Client: The target is an SCP2 domain-containing protein from a Gammaproteobacteria bacterium.

Target sequence: MDELIAAINDDPELQRRGRYYTCQLKLVVGDRNVMFSVENGQLARIDTDVTIDPDGITLAADADAWRRHRESLPAPGFHDIAAMQDQGHLSISGDVVRWLSNMGYVRGLVKHWSRSDVCSP

Starting binder: MTRRERILAILRRVYRDNPEMQQLIDDFERGEDSDEDYEYLRRQLRKYYKVNPAENEDERELIELL

The predicted pose of the binder on its target:
């Protein structure tokens, strides 16, 4: 996890896309989750017992849906988290305008995760 | 002026104090994001404004174009 966070924080394109993004971000994988703070695009892990702020972003899907997304050649409907949401495989909750404004950062975070050996929180 | 150009221009006015949204609009105007991402943005904003009524003339114009 720490290596994944470091890789995200060292990615110049993600730092550009997220430079105004200060928010909490939660990833739910089935019955497990990980929670992050983002401070101007800098990602840090935080305690999962903390209640997410109302404007925080949660991405939630079951483990099978995330596994399909992380495959090297994902099928249509699993190739992109927005497509997964449209198909009902993933839910996105929190501040809609903030999600839309920062979806490039969040997609890049998920892409780093997909390339890593971290399978689940 | 295309519908996309009109929508992005109105979004700049509606969200003028929102640097996150301004950066997103910049990326769309530079061609950094896909047409699919733009259509996703339109769909999500239509859903958003169904439960968050327009508060000003720029938002009314936006909703008519979405």
């Amino acid at each position: 996890m720490d290596e994944l966070i470091a890789a995200i924080n060292d990615d110049p394109e993600l730092q550009r896309r997220g430079r105004y993004y200060t928010c909490q971000l939660k990833l739910v994988v089935g019955d497990r989750n990980v929670m992050f703070s983002v401070e101007n695009g800098q990602l840090a892990r935080i305690d999962t017992d903390v209640t997410i702020d109302p404007d925080g972003i949660t991405l939630a899907a079951d483990a099978d849906a995330w596994r399909r997304h992380r495959e090297s050649l994902p099928a249509p409907g699993f190739h992109d988290i927005a497509a997964m949401q449209d198909q009902g495989h993933l839910s996105i909750s929190g501040d809609v305008v903030r999600w839309l404004s920062n979806m490039g950062y969040v997609r890049g975070l998920v892409k780093h995760w997909s390339r890593s050996d971290v399978c689940s929180p | 002026m295309t519908r996309r150009e009109r929508i992005l221009a109105i979004l700049r006015r509606v969200y003028r104090d929102n640097p996150e949204m301004q950066q997103l609009i910049d990326d769309f105007e530079r061609g950094e994001d896909s047409d699919e991402d733009y259509e996703y943005l339109r769909r999500q904003l239509r859903k958003y404004y169904k439960v968050n009524p327009a508060e000003n003339e720029d938002e009314r114009e936006l909703i008519e174009l979405l």

Consultant: All structures and binding effects here are computed predictions, not experimental measurements.

Client: Is binding impaired by the binder swaps p.Gln23His and p.Leu24Ala?

Consultant: No, predicted binding is enhanced, and this becomes the current lead. His23 still lies against target Arg17 and Tyr20 and bonds to the Arg16 backbone, though it makes fewer hydrogen bonds than glutamine. Ala24 meets target Ser101 as leucine did. Less bulk may let their helix settle better, but neither swap can be credited alone.

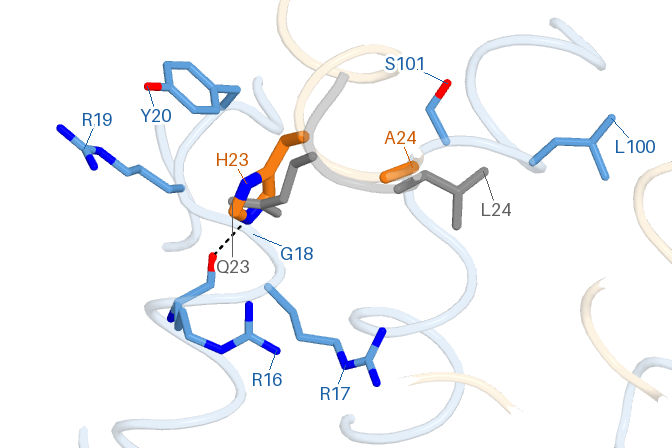
The swaps p.Gln23His and p.Leu24Ala near target Arg16, Arg17, Tyr20 and Ser101, with old side chains gray, new ones orange and target residues blue. Only one of the repeated predictions is pictured each time, with dashes for its possible hydrogen bonds; a bond that most other predictions lack is treated as absent in the text.

Client: Do p.Glu36Tyr and p.Tyr40Arg improve affinity?

Consultant: No, predicted affinity drops sharply. On the binder's third helix, Tyr40 nestles among target Ala82, Trp99, Leu100 and Met103, hydrogen-bonding to Gln85 and Trp99. Arginine gains a salt bridge to target Asp86 but gives up those bonds and part of the greasy contact. That probably outweighs Tyr36 newly reaching target Asp80 and Arg107.

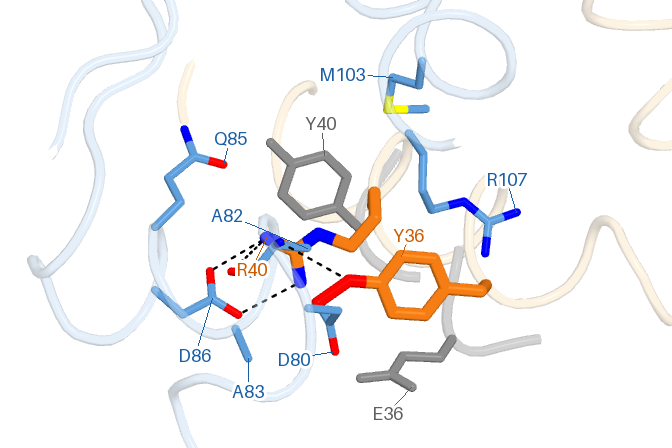
The swaps p.Glu36Tyr and p.Tyr40Arg with target Asp80, Ala82, Gln85, Asp86, Met103 and Arg107.

Client: Do p.His23Ile and p.Tyr40Leu reduce affinity?

Consultant: Yes, modelled affinity falls steeply. Ile23 keeps target Tyr20 but cannot bond to the Arg16 backbone. Leu40 touches only target Met103 and Arg107, without tyrosine's hydrogen bonds. Both sites seem to need more than a greasy side chain.

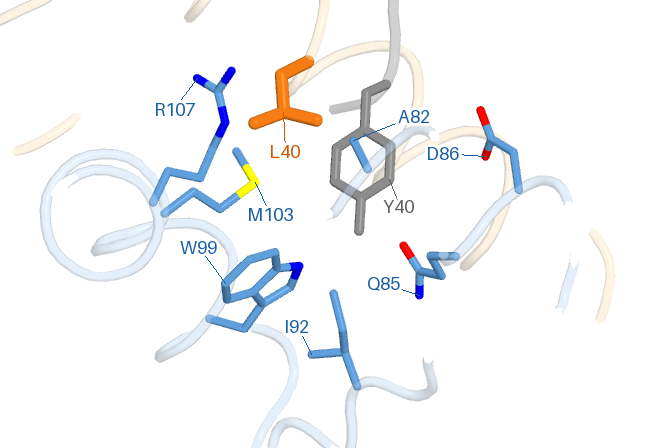
The swap p.Tyr40Leu with target Ala82, Gln85, Trp99, Met103 and Arg107.

Client: Would p.Glu32Pro and p.Leu45Ala help or hurt?

Consultant: They are predicted to hurt badly. In the binder's loop, proline removes a like-charge pairing with target Glu13, but the backbone bond to Arg17 goes too. Ala45 no longer reaches target Leu100. Loop stiffening or lost hydrophobic cover could each be responsible.

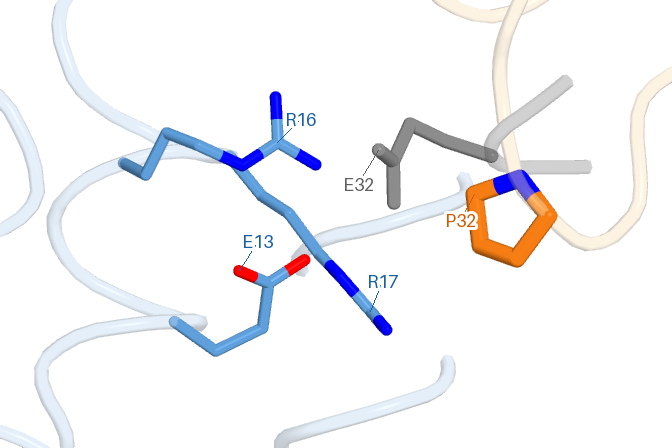
The swap p.Glu32Pro with target Glu13, Arg16 and Arg17.

Client: Does the variant with p.Pro19Val and p.Asp27Arg retain less affinity than the current lead?

Consultant: Yes, far less is predicted. Val19 rests on target Tyr20 as proline did. Asp27, however, forms salt bridges with target Arg16 and Arg17, and arginine puts a positive charge beside Arg17 instead. Repulsion is a plausible cause, despite a new bond to the target's Ser101 backbone.

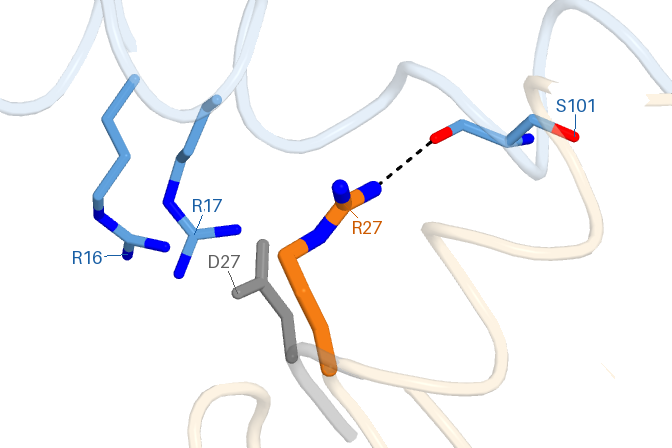
The swap p.Asp27Arg with target Arg16, Arg17 and Ser101.

Client: Is the variant with p.Ala24Val and p.Leu41Thr a stronger binder?

Consultant: No, it is predicted to be weaker. Val24 adds no partner beyond target Ser101. Leu41 sits against target Leu100, which the smaller, polar threonine only grazes, so thinner hydrophobic contact may explain the decline.

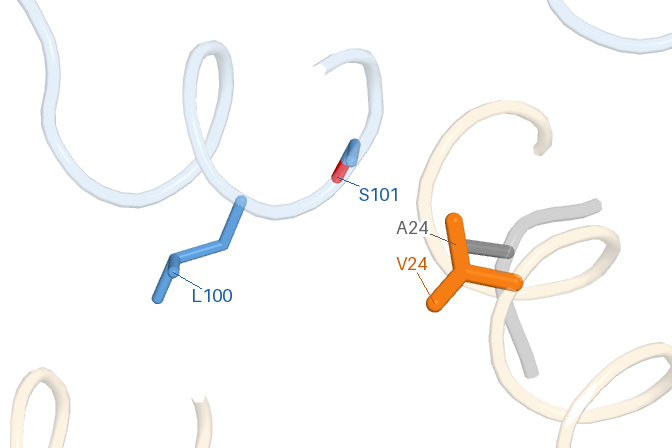
The swap p.Ala24Val with target Leu100 and Ser101.

Client: Is binding impaired by p.Met21Arg and p.Tyr48Phe?

Consultant: Yes, severely, in the prediction. Arg21 engages target Val97 and hydrogen-bonds to Ser101, both of which methionine only brushes. Phe48 keeps target Val97 but loses Val96. That loss may matter, as may placing a charge beside a greasy patch.

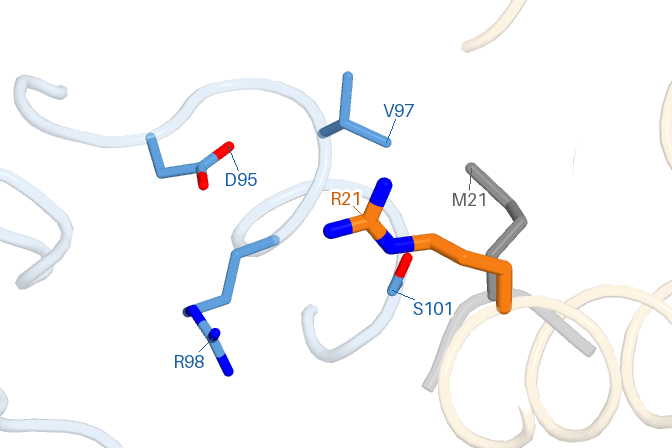
The swap p.Met21Arg with target Val97, Arg98 and Ser101.

Client: Does affinity improve with p.Glu20Arg and p.Met21Ile?

Consultant: No, predicted affinity plunges, and the binder finds no reliable placement, so there are no new contacts to read. In the current lead, Glu20 pairs with target Arg98, bonds to Asn102 and lies against Tyr20 and Tyr21. Reversing its charge could well disrupt that network.

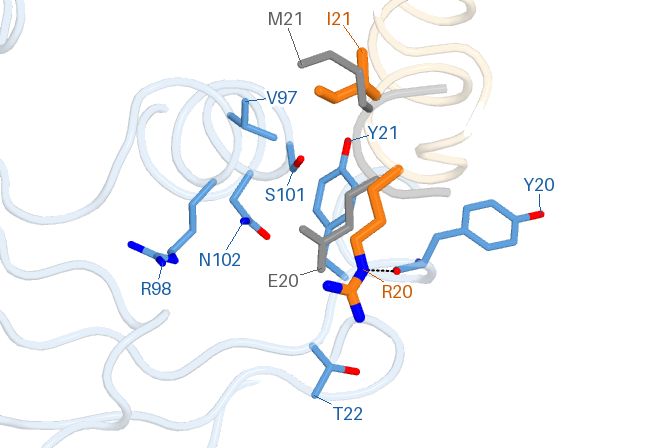
The swaps p.Glu20Arg and p.Met21Ile with target Tyr20, Tyr21, Val97, Arg98 and Asn102.

Client: Do p.Asn18Thr and p.Pro19Ala reduce affinity?

Consultant: Yes, computed affinity decreases greatly. Thr18 gets closer to target Val97, but Ala19 lets go of target Tyr20, and binder Glu20 loses that ring too. Asparagine followed by proline often starts a helix, so the pair may also position the binder's second helix.

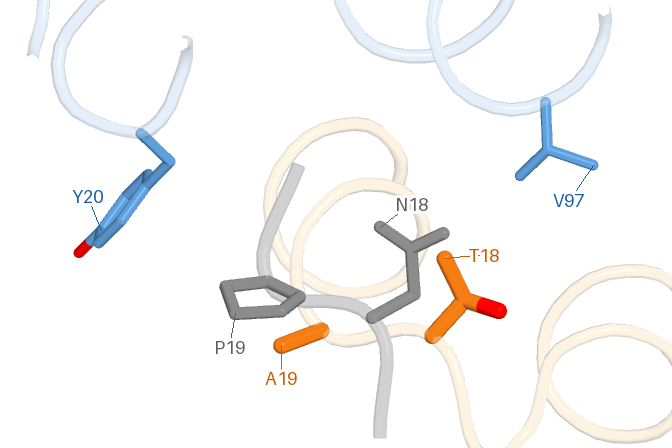
The swaps p.Asn18Thr and p.Pro19Ala with target Tyr20 and Val97.

Client: Would p.Met21Ile with p.Leu45Gln help or hurt?

Consultant: Hurt, and heavily, by the prediction. Ile21 makes firmer contact with target Val97, while binder Tyr15 loses it. Polar Gln45 only skims target Leu100. Both replacements of Leu45 loosen that contact, which suggests leucine matters, though neither comes alone.

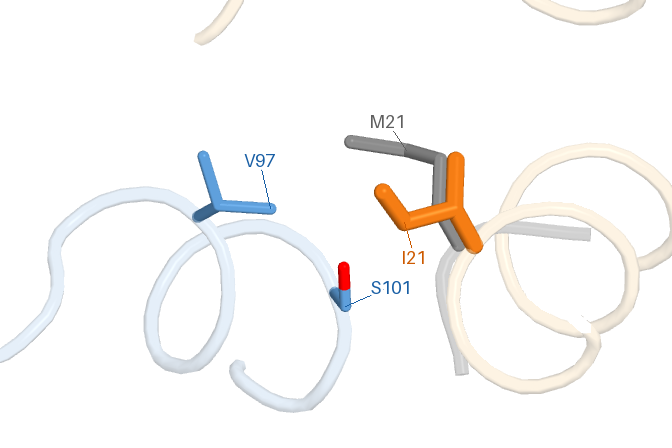
The swap p.Met21Ile with target Val97 and Ser101.

Client: Does the variant with p.Glu20Tyr and p.Glu32Phe retain less affinity?

Consultant: Yes, much less is expected. The binder's new Tyr20 keeps glutamate's neighbours but loses the salt bridge to target Arg98 and the hydrogen bond to Asn102. Phe32 leans on target Arg16 and preserves the backbone bond to Arg17. Aromatic contact apparently cannot replace the polar pairing.

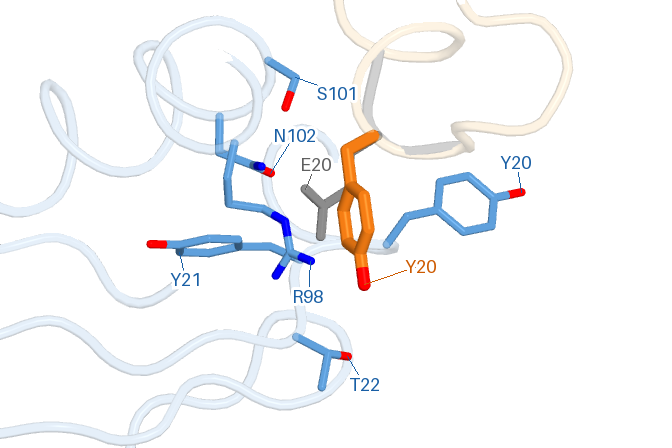
The swap p.Glu20Tyr with target Tyr20, Tyr21, Arg98 and Asn102.

Client: Is the variant with p.Asp33Leu and p.Gln44Lys a stronger binder?

Consultant: Yes, it is predicted to be stronger, and it becomes the current lead. Lys44 keeps glutamine's contact with target Leu100 and adds a salt bridge to Asp86, fitting lysine's greasy stem and charged tip. Leu33 hardly meets the target, and binder positions 27 and 33 both lose their salt bridges to target Arg17. Lysine is the likelier contributor, though it is not isolated.

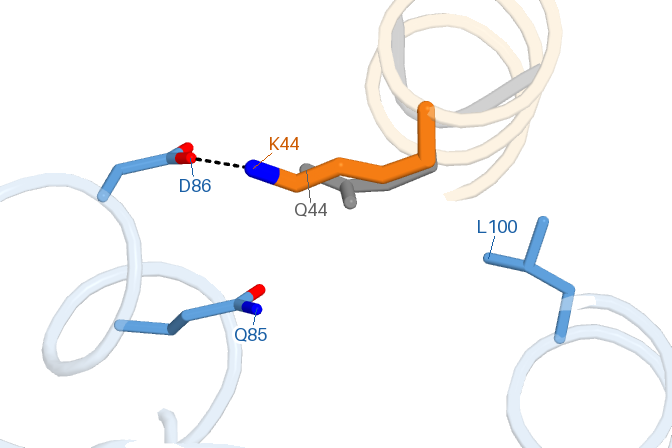
The swap p.Gln44Lys with target Gln85, Asp86 and Leu100.

Client: Is binding impaired by p.Ala24Asn and p.Asp37Gln?

Consultant: Yes, predicted binding is impaired. Asn24 adds a hydrogen bond to the target's Leu100 backbone. Gln37 escapes a like charge at target Asp80 but loses Met103 and trades the Arg107 salt bridge for simple contact, which may be the greater cost.

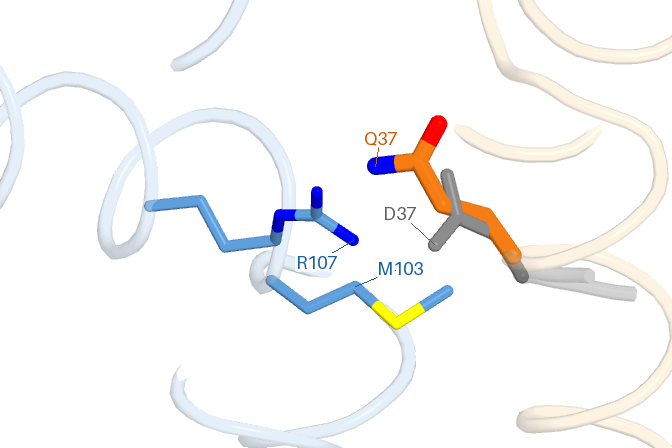
The swap p.Asp37Gln with target Met103 and Arg107.

Client: Do p.Met21Ile and p.Arg43His improve affinity?

Consultant: No, modelled affinity drops drastically, and no dependable bound arrangement emerges. Shorter, mostly neutral histidine would struggle to replace Arg43's salt bridge to target Asp86. Yet Ile21 has accompanied large predicted losses before, so the cause stays open.

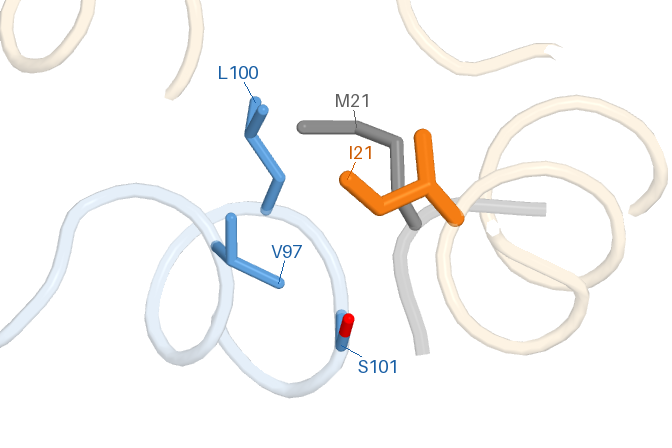
The swap p.Met21Ile with target Val97, Leu100 and Ser101.

Client: Do p.His23Asn and p.Ile63Val reduce affinity?

Consultant: No, predicted affinity is about steady, and the current lead stays. Asn23 keeps the bonds histidine now makes to the target's Arg16 and Arg17 backbone, and its contact with Tyr20. It stops resting against target Arg17 but bonds to Arg19, perhaps an even trade. Position 63 has no lasting target contact either way.

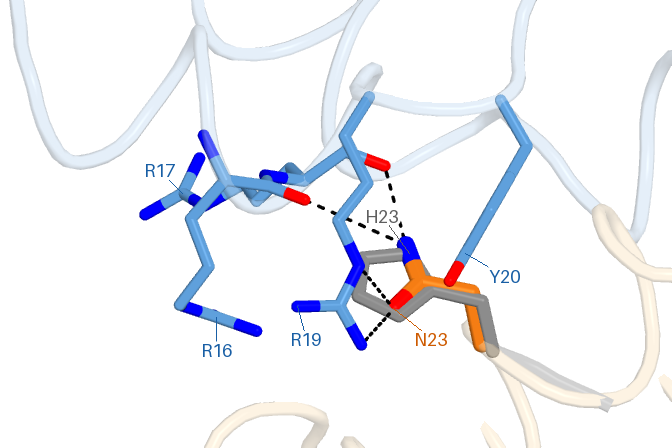
The swap p.His23Asn with target Arg16, Arg17, Arg19 and Tyr20.

Client: Would p.Glu20Ser and p.Met21His help or hurt?

Consultant: They are predicted to hurt greatly. Ser20 still bonds to target Asn102 but loses Tyr21 and the Arg98 salt bridge. His21 engages target Val97 and Ser101, while binder Leu41 and Tyr48 slip from target Leu100 and Val96, respectively. The missing charge and a shifted fit could both contribute.

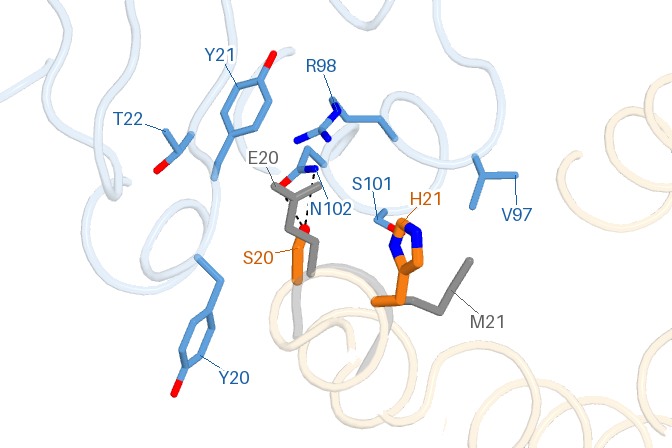
The swaps p.Glu20Ser and p.Met21His with target Tyr21, Val97, Arg98, Ser101 and Asn102.

Client: Which design comes out best, and what does this target want?

Consultant: The best carries p.Gln23His, p.Leu24Ala, p.Asp33Leu and p.Gln44Lys. It is predicted to bind better than the start, with a confidently modelled interface.

Final binder: MTRRERILAILRRVYRDNPEMQHAIDDFERGELSDEDYEYLRRKLRKYYKVNPAENEDERELIELL

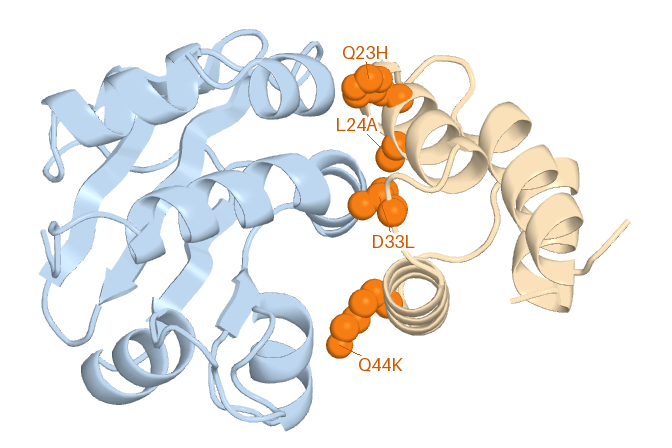
The final complex, with the target pale blue, the binder pale orange and side chains that differ from the start as orange spheres.

Consultant: Every round pairs two swaps, so individual preferences are inferences. On the binder's third helix, the predictions favor Tyr40 for both packing and hydrogen bonding, leucines at 41 and 45 against target Leu100, and Tyr48 over target Val96 and Val97. Around these they favor complementary charges: Asp37 for target Arg107, and Arg43 and Lys44 for target Asp86.

On the second helix, they favor Pro19 against target Tyr20, Glu20 for target Arg98 and Asn102, a hydrogen-bonding histidine or asparagine at 23, and a small alanine at 24. Met21 seems best kept despite its faint contact, since every variant replacing it fares far worse.

They argue against positive charges facing target Arg17 or Arg98, against shrinking the leucines or making them polar, and against giving up Tyr40's or Glu20's network for new contacts nearby.